Target, an addiction module antidote protein from Actinomycetota (possibly one domain of it): MDLSEKYKKFDAADYLKDLDDVAAFLEGALEDSLEDPTAVPHALGIIARSQNMSELARRVGMSRDGLYKALSTDGNPTWSTILKVTNALGLRFELHSVA
Starting binder, a 66-residue minibinder: SPRTIFAYRAETKSIIQRDENGRKLAQVPAEPGREYEFVDSEGHRYLAVPARAKDGTIELWVRQLN

The two are predicted to dock like this:
Amino acid sequence: MDLSEKYKKFDAADYLKDLDDVAAFLEGALEDSLEDPTAVPHALGIIARSQNMSELARRVGMSRDGLYKALSTDGNPTWSTILKVTNALGLRFELHSVA
Amino acid sequence: SPRTIFAYRAETKSIIQRDENGRKLAQVPAEPGREYEFVDSEGHRYLAVPARAKDGTIELWVRQLN
């Protein structure tokens, strides 16, 4: 059976409408990071598709294809790339002691 | 705005369900081509099917039951 007869394709990127949605989504990925070291890069890839990818790439200093590949399933973005992307989105990481 | 968001995680081969605030509601091991049921915080039920796209990635197909 063709899935499109009963189902709709679901892409989380379509549901990130503002910066609060983006921050909540990324925070959820951070909570998963100890179990899944790819959770944050994957979440950033979804967030990037919810944004103007060409503009984000420009602000980060990468080509659009380069940014797409860095944040893809097979990508292994550097920490520098992650920081540049979050900064370009208007976000930053904060650390809190848990001990 | 949906009350729940789904995503497939290739690294863990699972479907993750989150609420509107980003909190994880479920994480279910999932194989492409199989149906999995989820419930949101208001009792709405969903079926989700991971499926391979032409580019080899796994995409997610969803329908609401009620």
């Amino acid at each position: 059976m063709d899935l499109s007869e009963k189902y709709k394709k679901f892409d989380a990127a379509d549901y990130l409408k503002d910066l609060d949605d983006v921050a909540a989504f990324l925070e959820g990925a951070l909570e998963d990071s100890l179990e899944d070291p790819t959770a944050v890069p994957h979440a950033l890839g979804i967030i990037a598709r919810s944004q103007n990818m060409s503009e984000l790439a420009r602000r980060v200093g990468m080509s659009r294809d380069g940014l797409y590949k860095a944040l893809s399933t097979d990508g292994n973005p550097t920490w520098s790339t992650i920081l540049k992307v979050t900064n370009a989105l208007g976000l930053r990481f904060e650390l809190h002691s848990v001990a | 705005s949906p009350r729940t968001i789904f995503a497939y995680r290739a690294e863990t081969k699972s479907i993750i369900q989150r609420d509107e605030n980003g909190r994880k509601l479920a994480q279910v091991p999932a194989e492409p081509g199989r149906e999995y049921e989820f419930v949101d915080s208001e009792g709405h039920r969903y079926l989700a099917v991971p499926a391979r796209a032409k580019d080899g990635t796994i995409e997610l197909w969803v329908r609401q039951l009620n």

Let us look at the site first. On the target, helices supply Leu3, Lys6, Ala12, Tyr15, Phe25, Asp32, Thr38, His42 and Ile46, among others, while loops supply Tyr7, Lys8, Lys9, Phe10, Asp36 and Pro37. So there is a greasy, aromatic patch, a basic stretch and an acidic stretch. The binder meets the first with Ile5 and Phe6, the second with Glu59 and Trp61, and the third with Arg9, Arg18 and Lys24. Everything said here about structure or outcome is computed, and nothing has been measured in a laboratory.

Each round tries one mutation on the template, meaning the best design so far. The template changes only when a mutation is predicted to improve it.

Q: The binder's Leu60 sits on its last strand, sharing a backbone-to-backbone hydrogen bond with the target's Phe10. I wonder if you could help me understand the effect of p.Leu60Phe on how well the binder recognises the target.
A: Recognition is predicted to suffer, so the template stays. The backbone bond survives and the new ring even packs on Phe10. Elsewhere, Thr12 loses its packing on Asp36 and Arg63 its packing on Lys6. Those small losses may contribute, but the contacts don't fully explain the drop.

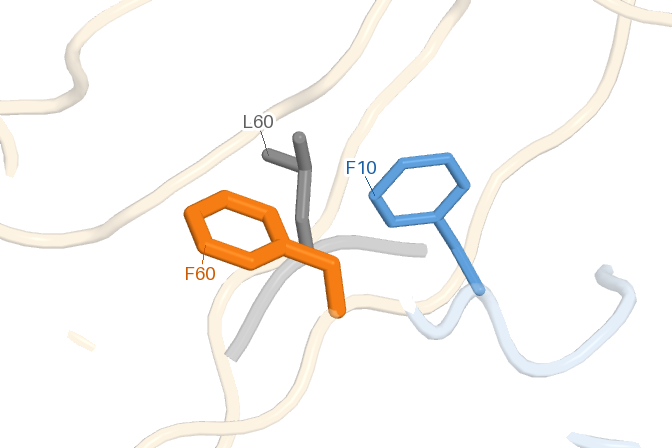
Close-up of p.Leu60Phe, with the old side chain in gray, the new one in orange and the target's Phe10 in blue. Throughout, dashed lines are the polar contacts of just the one model drawn; the discussion ignores those that don't recur across predictions.

Q: Leu25, on the binder's third strand, has no steady contact with the target. Were the binder to carry p.Leu25Val, how would it fare against the target relative to the template?
A: Likely on par with it, so the template stays. Val25 touches nothing on the target either, though Ile5 now packs on the target's Phe25. One greasy residue replaces another away from the interface, which probably explains the quiet result.

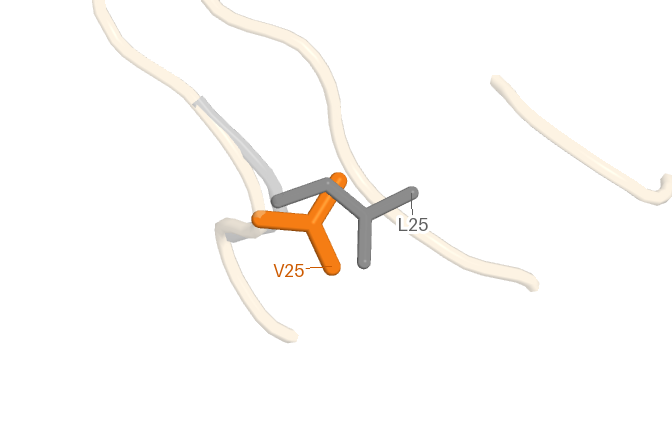
Close-up of p.Leu25Val, with no target residue near enough to be drawn.

Q: Thr57, on the last strand, also lacks a steady target contact. Would you expect p.Thr57Ser to destabilise the binder–target complex?
A: No, its modelled stability likely stays the same, and the template is kept. Serine makes no target contact either. Both side chains are small and polar, so little seems to change.

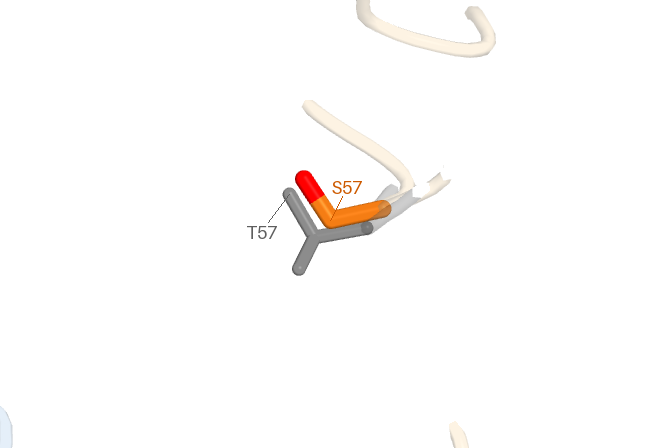
Close-up of p.Thr57Ser, with no target residue near enough to be drawn.

Q: Tyr8, on the first strand, only grazes the target's His42. Should I prioritize p.Tyr8Trp when choosing which binders to make?
A: No particular reason to; predicted binding is unchanged and the template stands. Trp8 grazes His42 just as lightly. Ile5 trades Tyr15 for Phe25, and Thr12 lets go of Asp36. Position 8 keeps an aromatic side chain, which may be why the swap is tolerated.

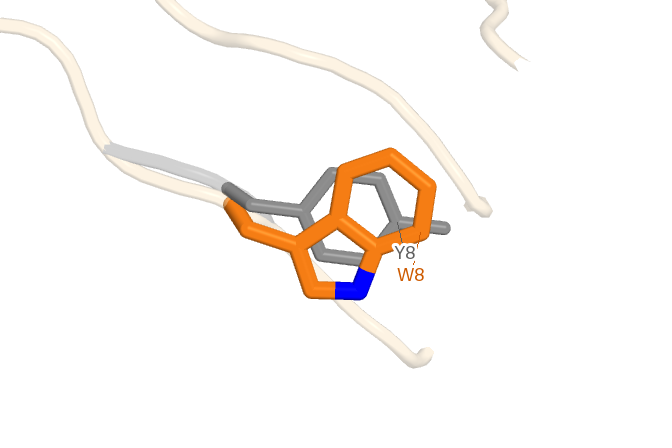
Close-up of p.Tyr8Trp, with no target residue near enough to be drawn.

Q: Asn21, in a binder loop, makes only marginal contact with the target's Ala24. Does p.Asn21Ser give this binder better affinity for the target than the template has?
A: No, about equal affinity is expected, and the template remains. Ser21 brushes Ala24 in the same way. One small polar residue replaces another where there was little contact to lose.

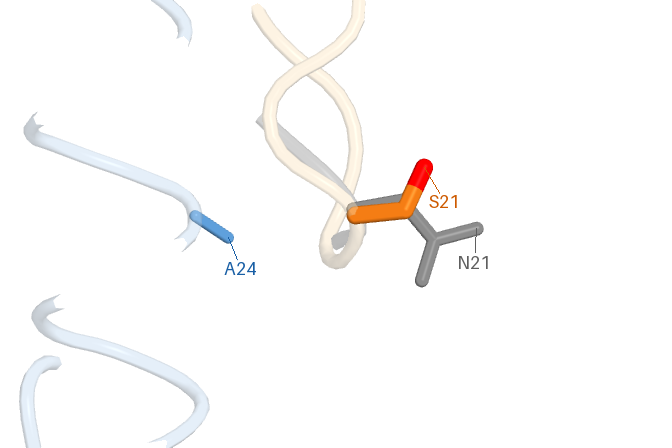
Close-up of p.Asn21Ser beside the target's Ala24.

Q: Glu35, in another binder loop, hydrogen-bonds to the target's Tyr7. I wonder if you could help me understand the effect of p.Glu35Leu on how well the binder recognises the target.
A: Recognition is predicted to suffer, and the template is unchanged. Leu35 packs on Tyr7 instead of hydrogen-bonding to it, and the binder's Leu47 joins in. Meanwhile Ile5 loses Tyr15 and Thr12 loses Asp36. With contacts both gained and lost, the cause stays open.

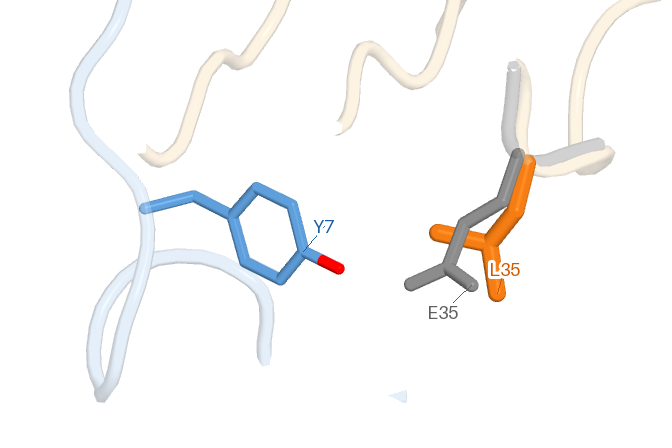
Close-up of p.Glu35Leu beside the target's Tyr7.

Q: Glu11, in the loop after the first strand, packs on the target's Asp36 and Thr38, with its negative charge close to that of Asp36. Were the binder to carry p.Glu11Phe, how would it fare against the target relative to the template?
A: Likely far better, so this design becomes the new template. Phe11 packs on Asp36, Thr38 and now Pro37. The probable reason is twofold: a repulsion between like charges disappears, and a large aromatic side chain gains surface to pack on.

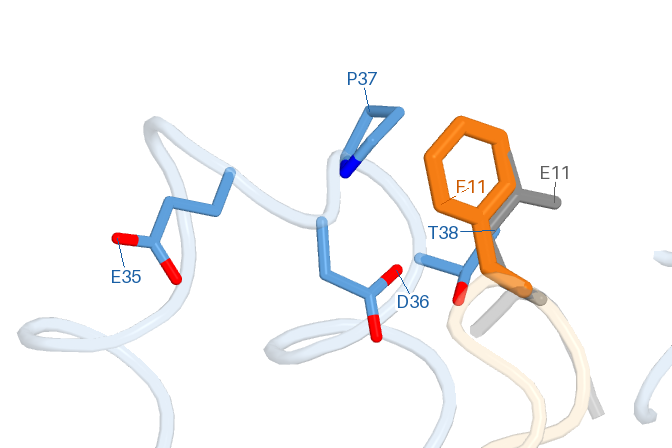
Close-up of p.Glu11Phe beside the target's Glu35, Asp36, Pro37 and Thr38.

Q: In the template that now carries Phe11, Arg9 on the first strand forms salt bridges with the target's Asp32 and Asp36 and packs on Asp32 and Ala39. Would you expect p.Arg9Asp to destabilise the binder–target complex?
A: Yes, the complex is predicted to be destabilised, and the template stays. The binder shifts to a different pose, in which Asp9 hydrogen-bonds to and packs on the target's Thr73, while Phe11 leaves Asp36 and Pro37 for Asp74. A negative charge is a poor match for an acidic stretch, which may be what disturbs the original arrangement.

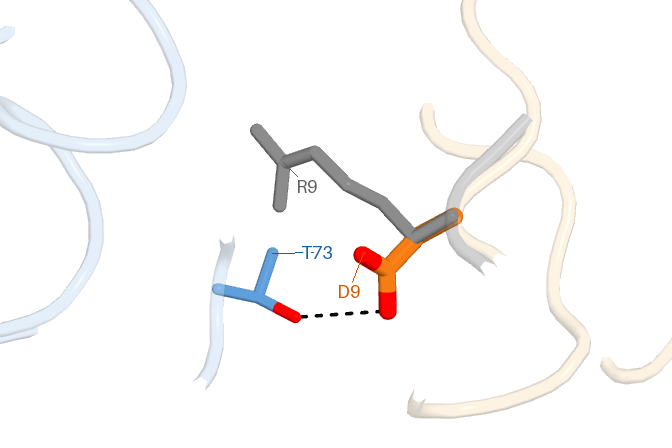
Close-up of p.Arg9Asp, with the old binder laid onto the new pose and the target's Thr73 drawn.

Q: Trp61, on the last strand, spreads over the target's Leu3, Ser4, Tyr7, Lys8 and Lys9. Should I prioritize p.Trp61Tyr when choosing which binders to make?
A: No particular reason to; binding is predicted to be unchanged, and the template holds. Tyr61 keeps Leu3, Tyr7 and Lys9 but gives up Ser4 and Lys8. Elsewhere, Tyr8's backbone gains a hydrogen bond to His42, and Arg9 packs there too. The smaller aromatic ring seems to keep enough of the contact.

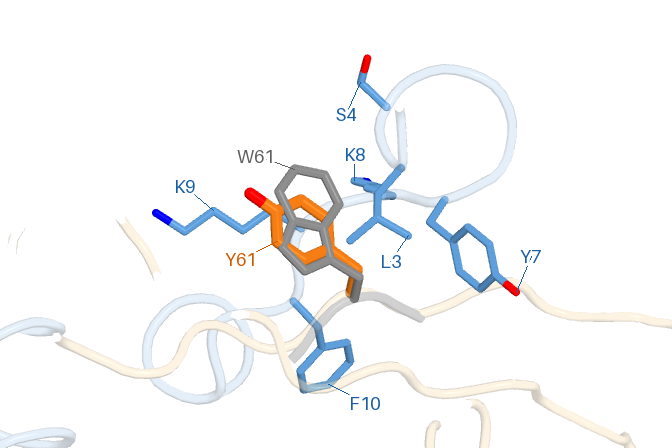
Close-up of p.Trp61Tyr beside the target's Leu3, Ser4, Tyr7, Lys8, Lys9 and Phe10.

Q: Ile5, on the first strand, packs on the target's Phe10, Ala12 and Tyr15. Does p.Ile5Gln give this binder better affinity for the target than the template has?
A: No, poorer affinity is predicted, so the template is kept. Gln5 holds on to Phe10 but loses Ala12 and Tyr15. A polar side chain probably suits this greasy, aromatic patch less well than isoleucine does.

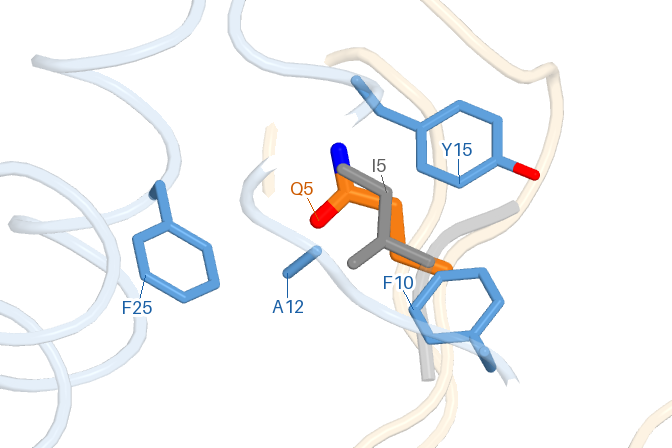
Close-up of p.Ile5Gln beside the target's Phe10, Ala12, Tyr15 and Phe25.

Q: Back to the loop after the first strand, where the template's Phe11 packs on the target's Asp36, Pro37 and Thr38. I wonder if you could help me understand the effect of p.Phe11Asp on how well the binder recognises the target.
A: Recognition is predicted to suffer badly, and the template stays. Asp11 hydrogen-bonds to Thr38, but the packing on all three residues is gone. Arg9 also loses its salt bridge with Asp32. The likely reason is the loss of a large aromatic surface, with a negative charge put in its place near acidic residues.

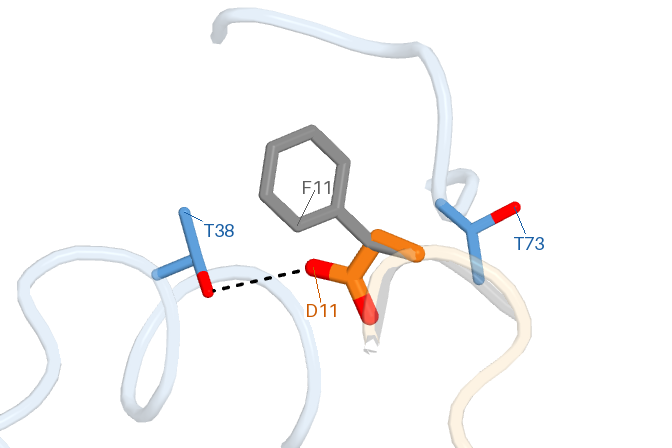
Close-up of p.Phe11Asp, with the old binder laid onto the new pose and the target's Thr38 and Thr73 drawn.

Q: Ala7, on the first strand, has no steady contact with the target. Were the binder to carry p.Ala7His, how would it fare against the target relative to the template?
A: Likely better, so the template now carries both His7 and Phe11. His7 packs on the target's Phe25 and Ile46, and Arg18 also reaches Phe25, though it loses a hydrogen bond to the backbone of Gly28. A larger, aromatic side chain plausibly uses greasy surface that alanine leaves untouched.

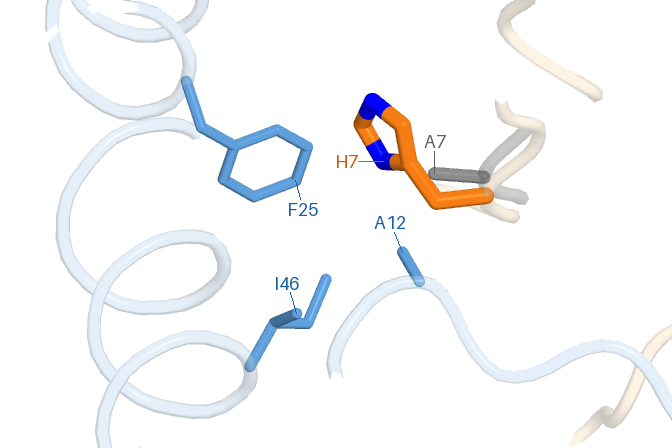
Close-up of p.Ala7His beside the target's Ala12, Phe25 and Ile46.

Q: Glu35 still hydrogen-bonds to the target's Tyr7. Would you expect p.Glu35Met to destabilise the binder–target complex?
A: No, its predicted stability likely stays the same, and the template is kept. Met35 only skims Tyr7, while the binder's Leu47 now packs there. The lost hydrogen bond therefore seems dispensable here. Why leucine fares worse than methionine remains unclear, especially as the two were tried on different templates.

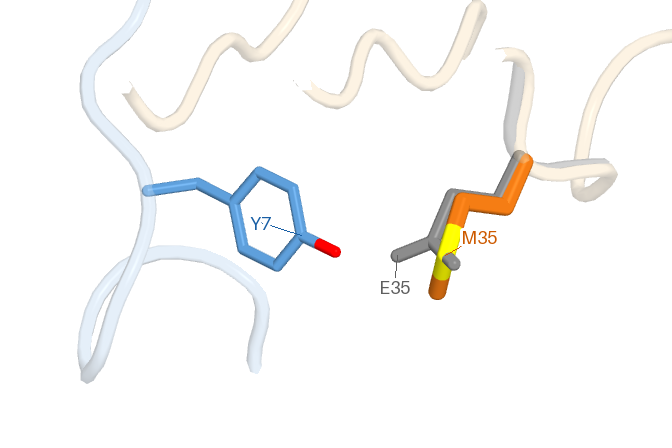
Close-up of p.Glu35Met beside the target's Tyr7.

Q: Ile16, on the second strand, has no steady contact with the target. Should I prioritize p.Ile16Ser when choosing which binders to make?
A: No, deprioritize it; binding is predicted to fall, and the template stays. Ser16 touches nothing on the target, yet His7 and Arg18 both lose their packing on Phe25. Arg18 gains a salt bridge with Glu31 that doesn't make up for it. Perhaps the greasy isoleucine supports the binder's own fold, but the contacts can't show that.

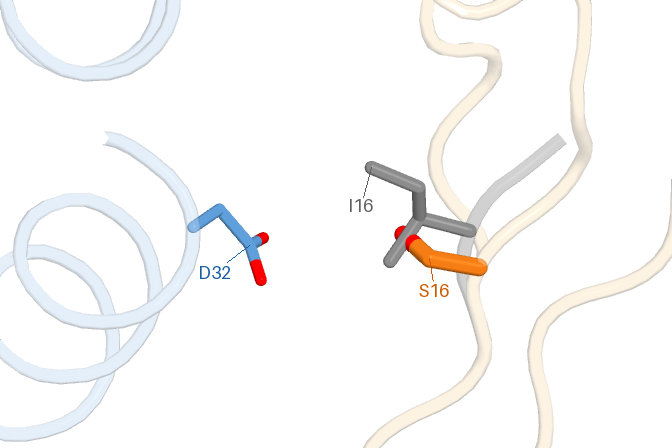
Close-up of p.Ile16Ser, with the target's Asp32 drawn.

Q: Arg9 packs on the target's Asp32, Asp36 and Ala39, with salt bridges to both aspartates. Does p.Arg9Ala give this binder better affinity for the target than the template has?
A: No, about equal affinity is expected, and the template stands. Ala9 just grazes Asp36, and both salt bridges vanish. They look impressive, yet seem to add little to the prediction, perhaps because a small neutral residue brings no repulsion.

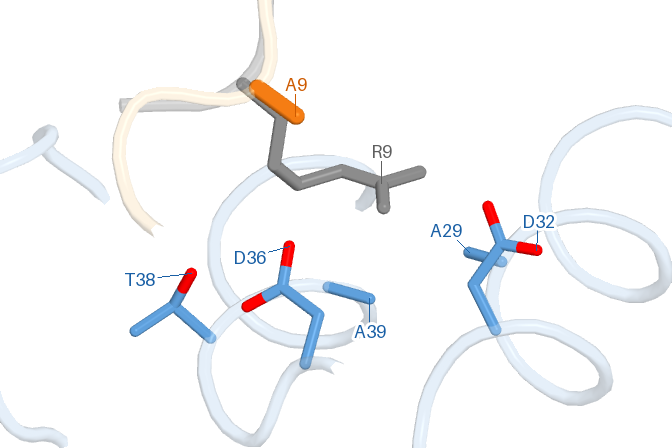
Close-up of p.Arg9Ala beside the target's Ala29, Asp32, Asp36, Thr38 and Ala39.

Q: Tyr8 still makes only slight contact with the target's His42. I wonder if you could help me understand the effect of p.Tyr8Arg on how well the binder recognises the target.
A: Recognition is predicted to suffer badly, so the template stays. Arg8 has no steady target contact, and its neighbours slip: Ile5 loses Phe10 and His7 loses Ile46. Tryptophan was tolerated here, so the loss of an aromatic side chain may matter, though so slight a contact doesn't explain so large a drop.

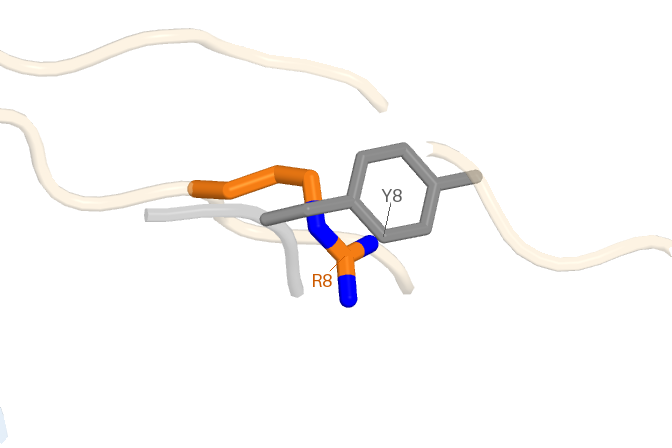
Close-up of p.Tyr8Arg, with no target residue near enough to be drawn.

Q: Glu59, on the last strand, packs on the target's Lys9 and forms a salt bridge with it. Were the binder to carry p.Glu59Asp, how would it fare against the target relative to the template?
A: Likely on par, with no change of template. Asp59 keeps both the packing and the salt bridge. The negative charge is preserved, and that is probably what counts opposite a lysine.

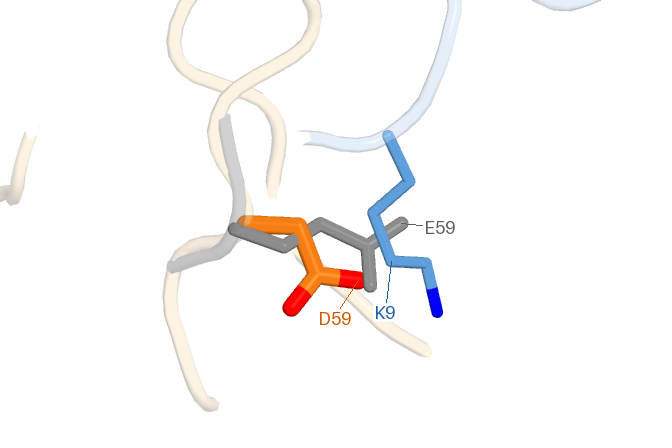
Close-up of p.Glu59Asp beside the target's Lys9.

Q: A mutation seen before now meets a template with His7, in which Arg9 packs on the target's Asp32, Asp36 and Ala39 and bridges both aspartates. Would you expect p.Arg9Asp to destabilise the binder–target complex?
A: Yes, it is again predicted to be destabilised, and the template stays. Asp9 now sits near Asp36 with the same charge, and Ile5 loses Phe10 and Phe25. Since alanine was neutral here, the harm more likely comes from the added negative charge than from the missing arginine.

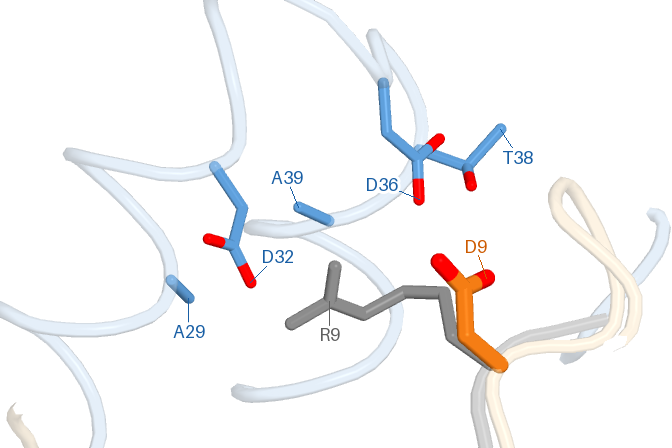
Close-up of p.Arg9Asp beside the target's Ala29, Asp32, Asp36, Thr38 and Ala39.

Q: Val62, on the last strand, shares a backbone-to-backbone hydrogen bond with the target's Lys8 and packs on Phe10. Should I prioritize p.Val62Ile when choosing which binders to make?
A: No particular reason to; predicted binding is unchanged, and the template stands. Ile62 keeps both contacts. The two side chains are similarly greasy, so a slightly larger one seems to add nothing.

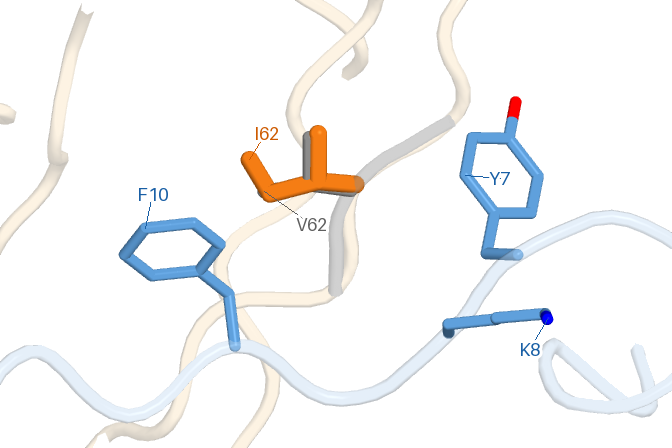
Close-up of p.Val62Ile beside the target's Tyr7, Lys8 and Phe10.

The overall best design is therefore the starting binder with p.Glu11Phe and p.Ala7His, predicted to be far better than the start: SPRTIFHYRAFTKSIIQRDENGRKLAQVPAEPGREYEFVDSEGHRYLAVPARAKDGTIELWVRQLN

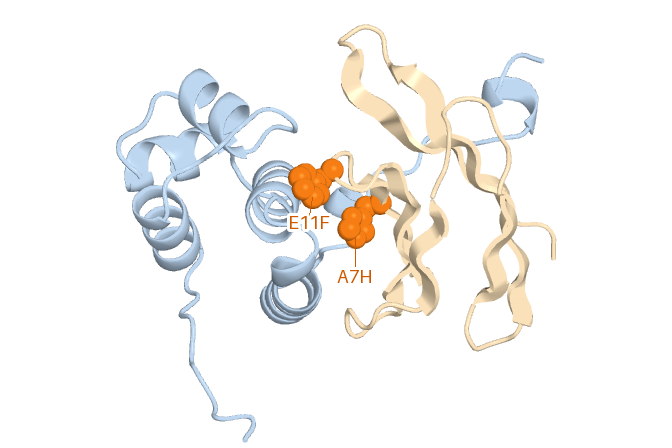
The whole final complex, with the target in pale blue, the binder in pale orange and the side chains that differ from the start as orange spheres.

What, then, does this target want from a binder? The predictions favor a large aromatic side chain at position 11, against Asp36, Pro37 and Thr38; both acidic residues tried there fare much worse than phenylalanine. They favor histidine over alanine at position 7, where it reaches Phe25 and Ile46. Position 5 should stay greasy to suit Phe10 and Tyr15, since glutamine loses ground.

Near Asp32 and Asp36, avoid negative charge. At position 9 arginine and alanine come out level, while aspartate fares worse on both templates. Opposite Lys9, by contrast, a negative charge at position 59 suits, and either acidic residue will do. Position 61 accepts tryptophan or tyrosine, and position 62 valine or isoleucine. Position 60 prefers leucine to phenylalanine, for reasons the contacts leave unclear.

Residues that barely meet the target can still matter. Position 8 tolerates tyrosine or tryptophan but not arginine, and position 16 prefers isoleucine to serine. At position 35, glutamate and methionine look equal and leucine worse, with the cause unsettled. And a longer list of contacts is no guarantee: Phe60 gains packing and loses ground, while Ala9 gives up two salt bridges at no predicted cost.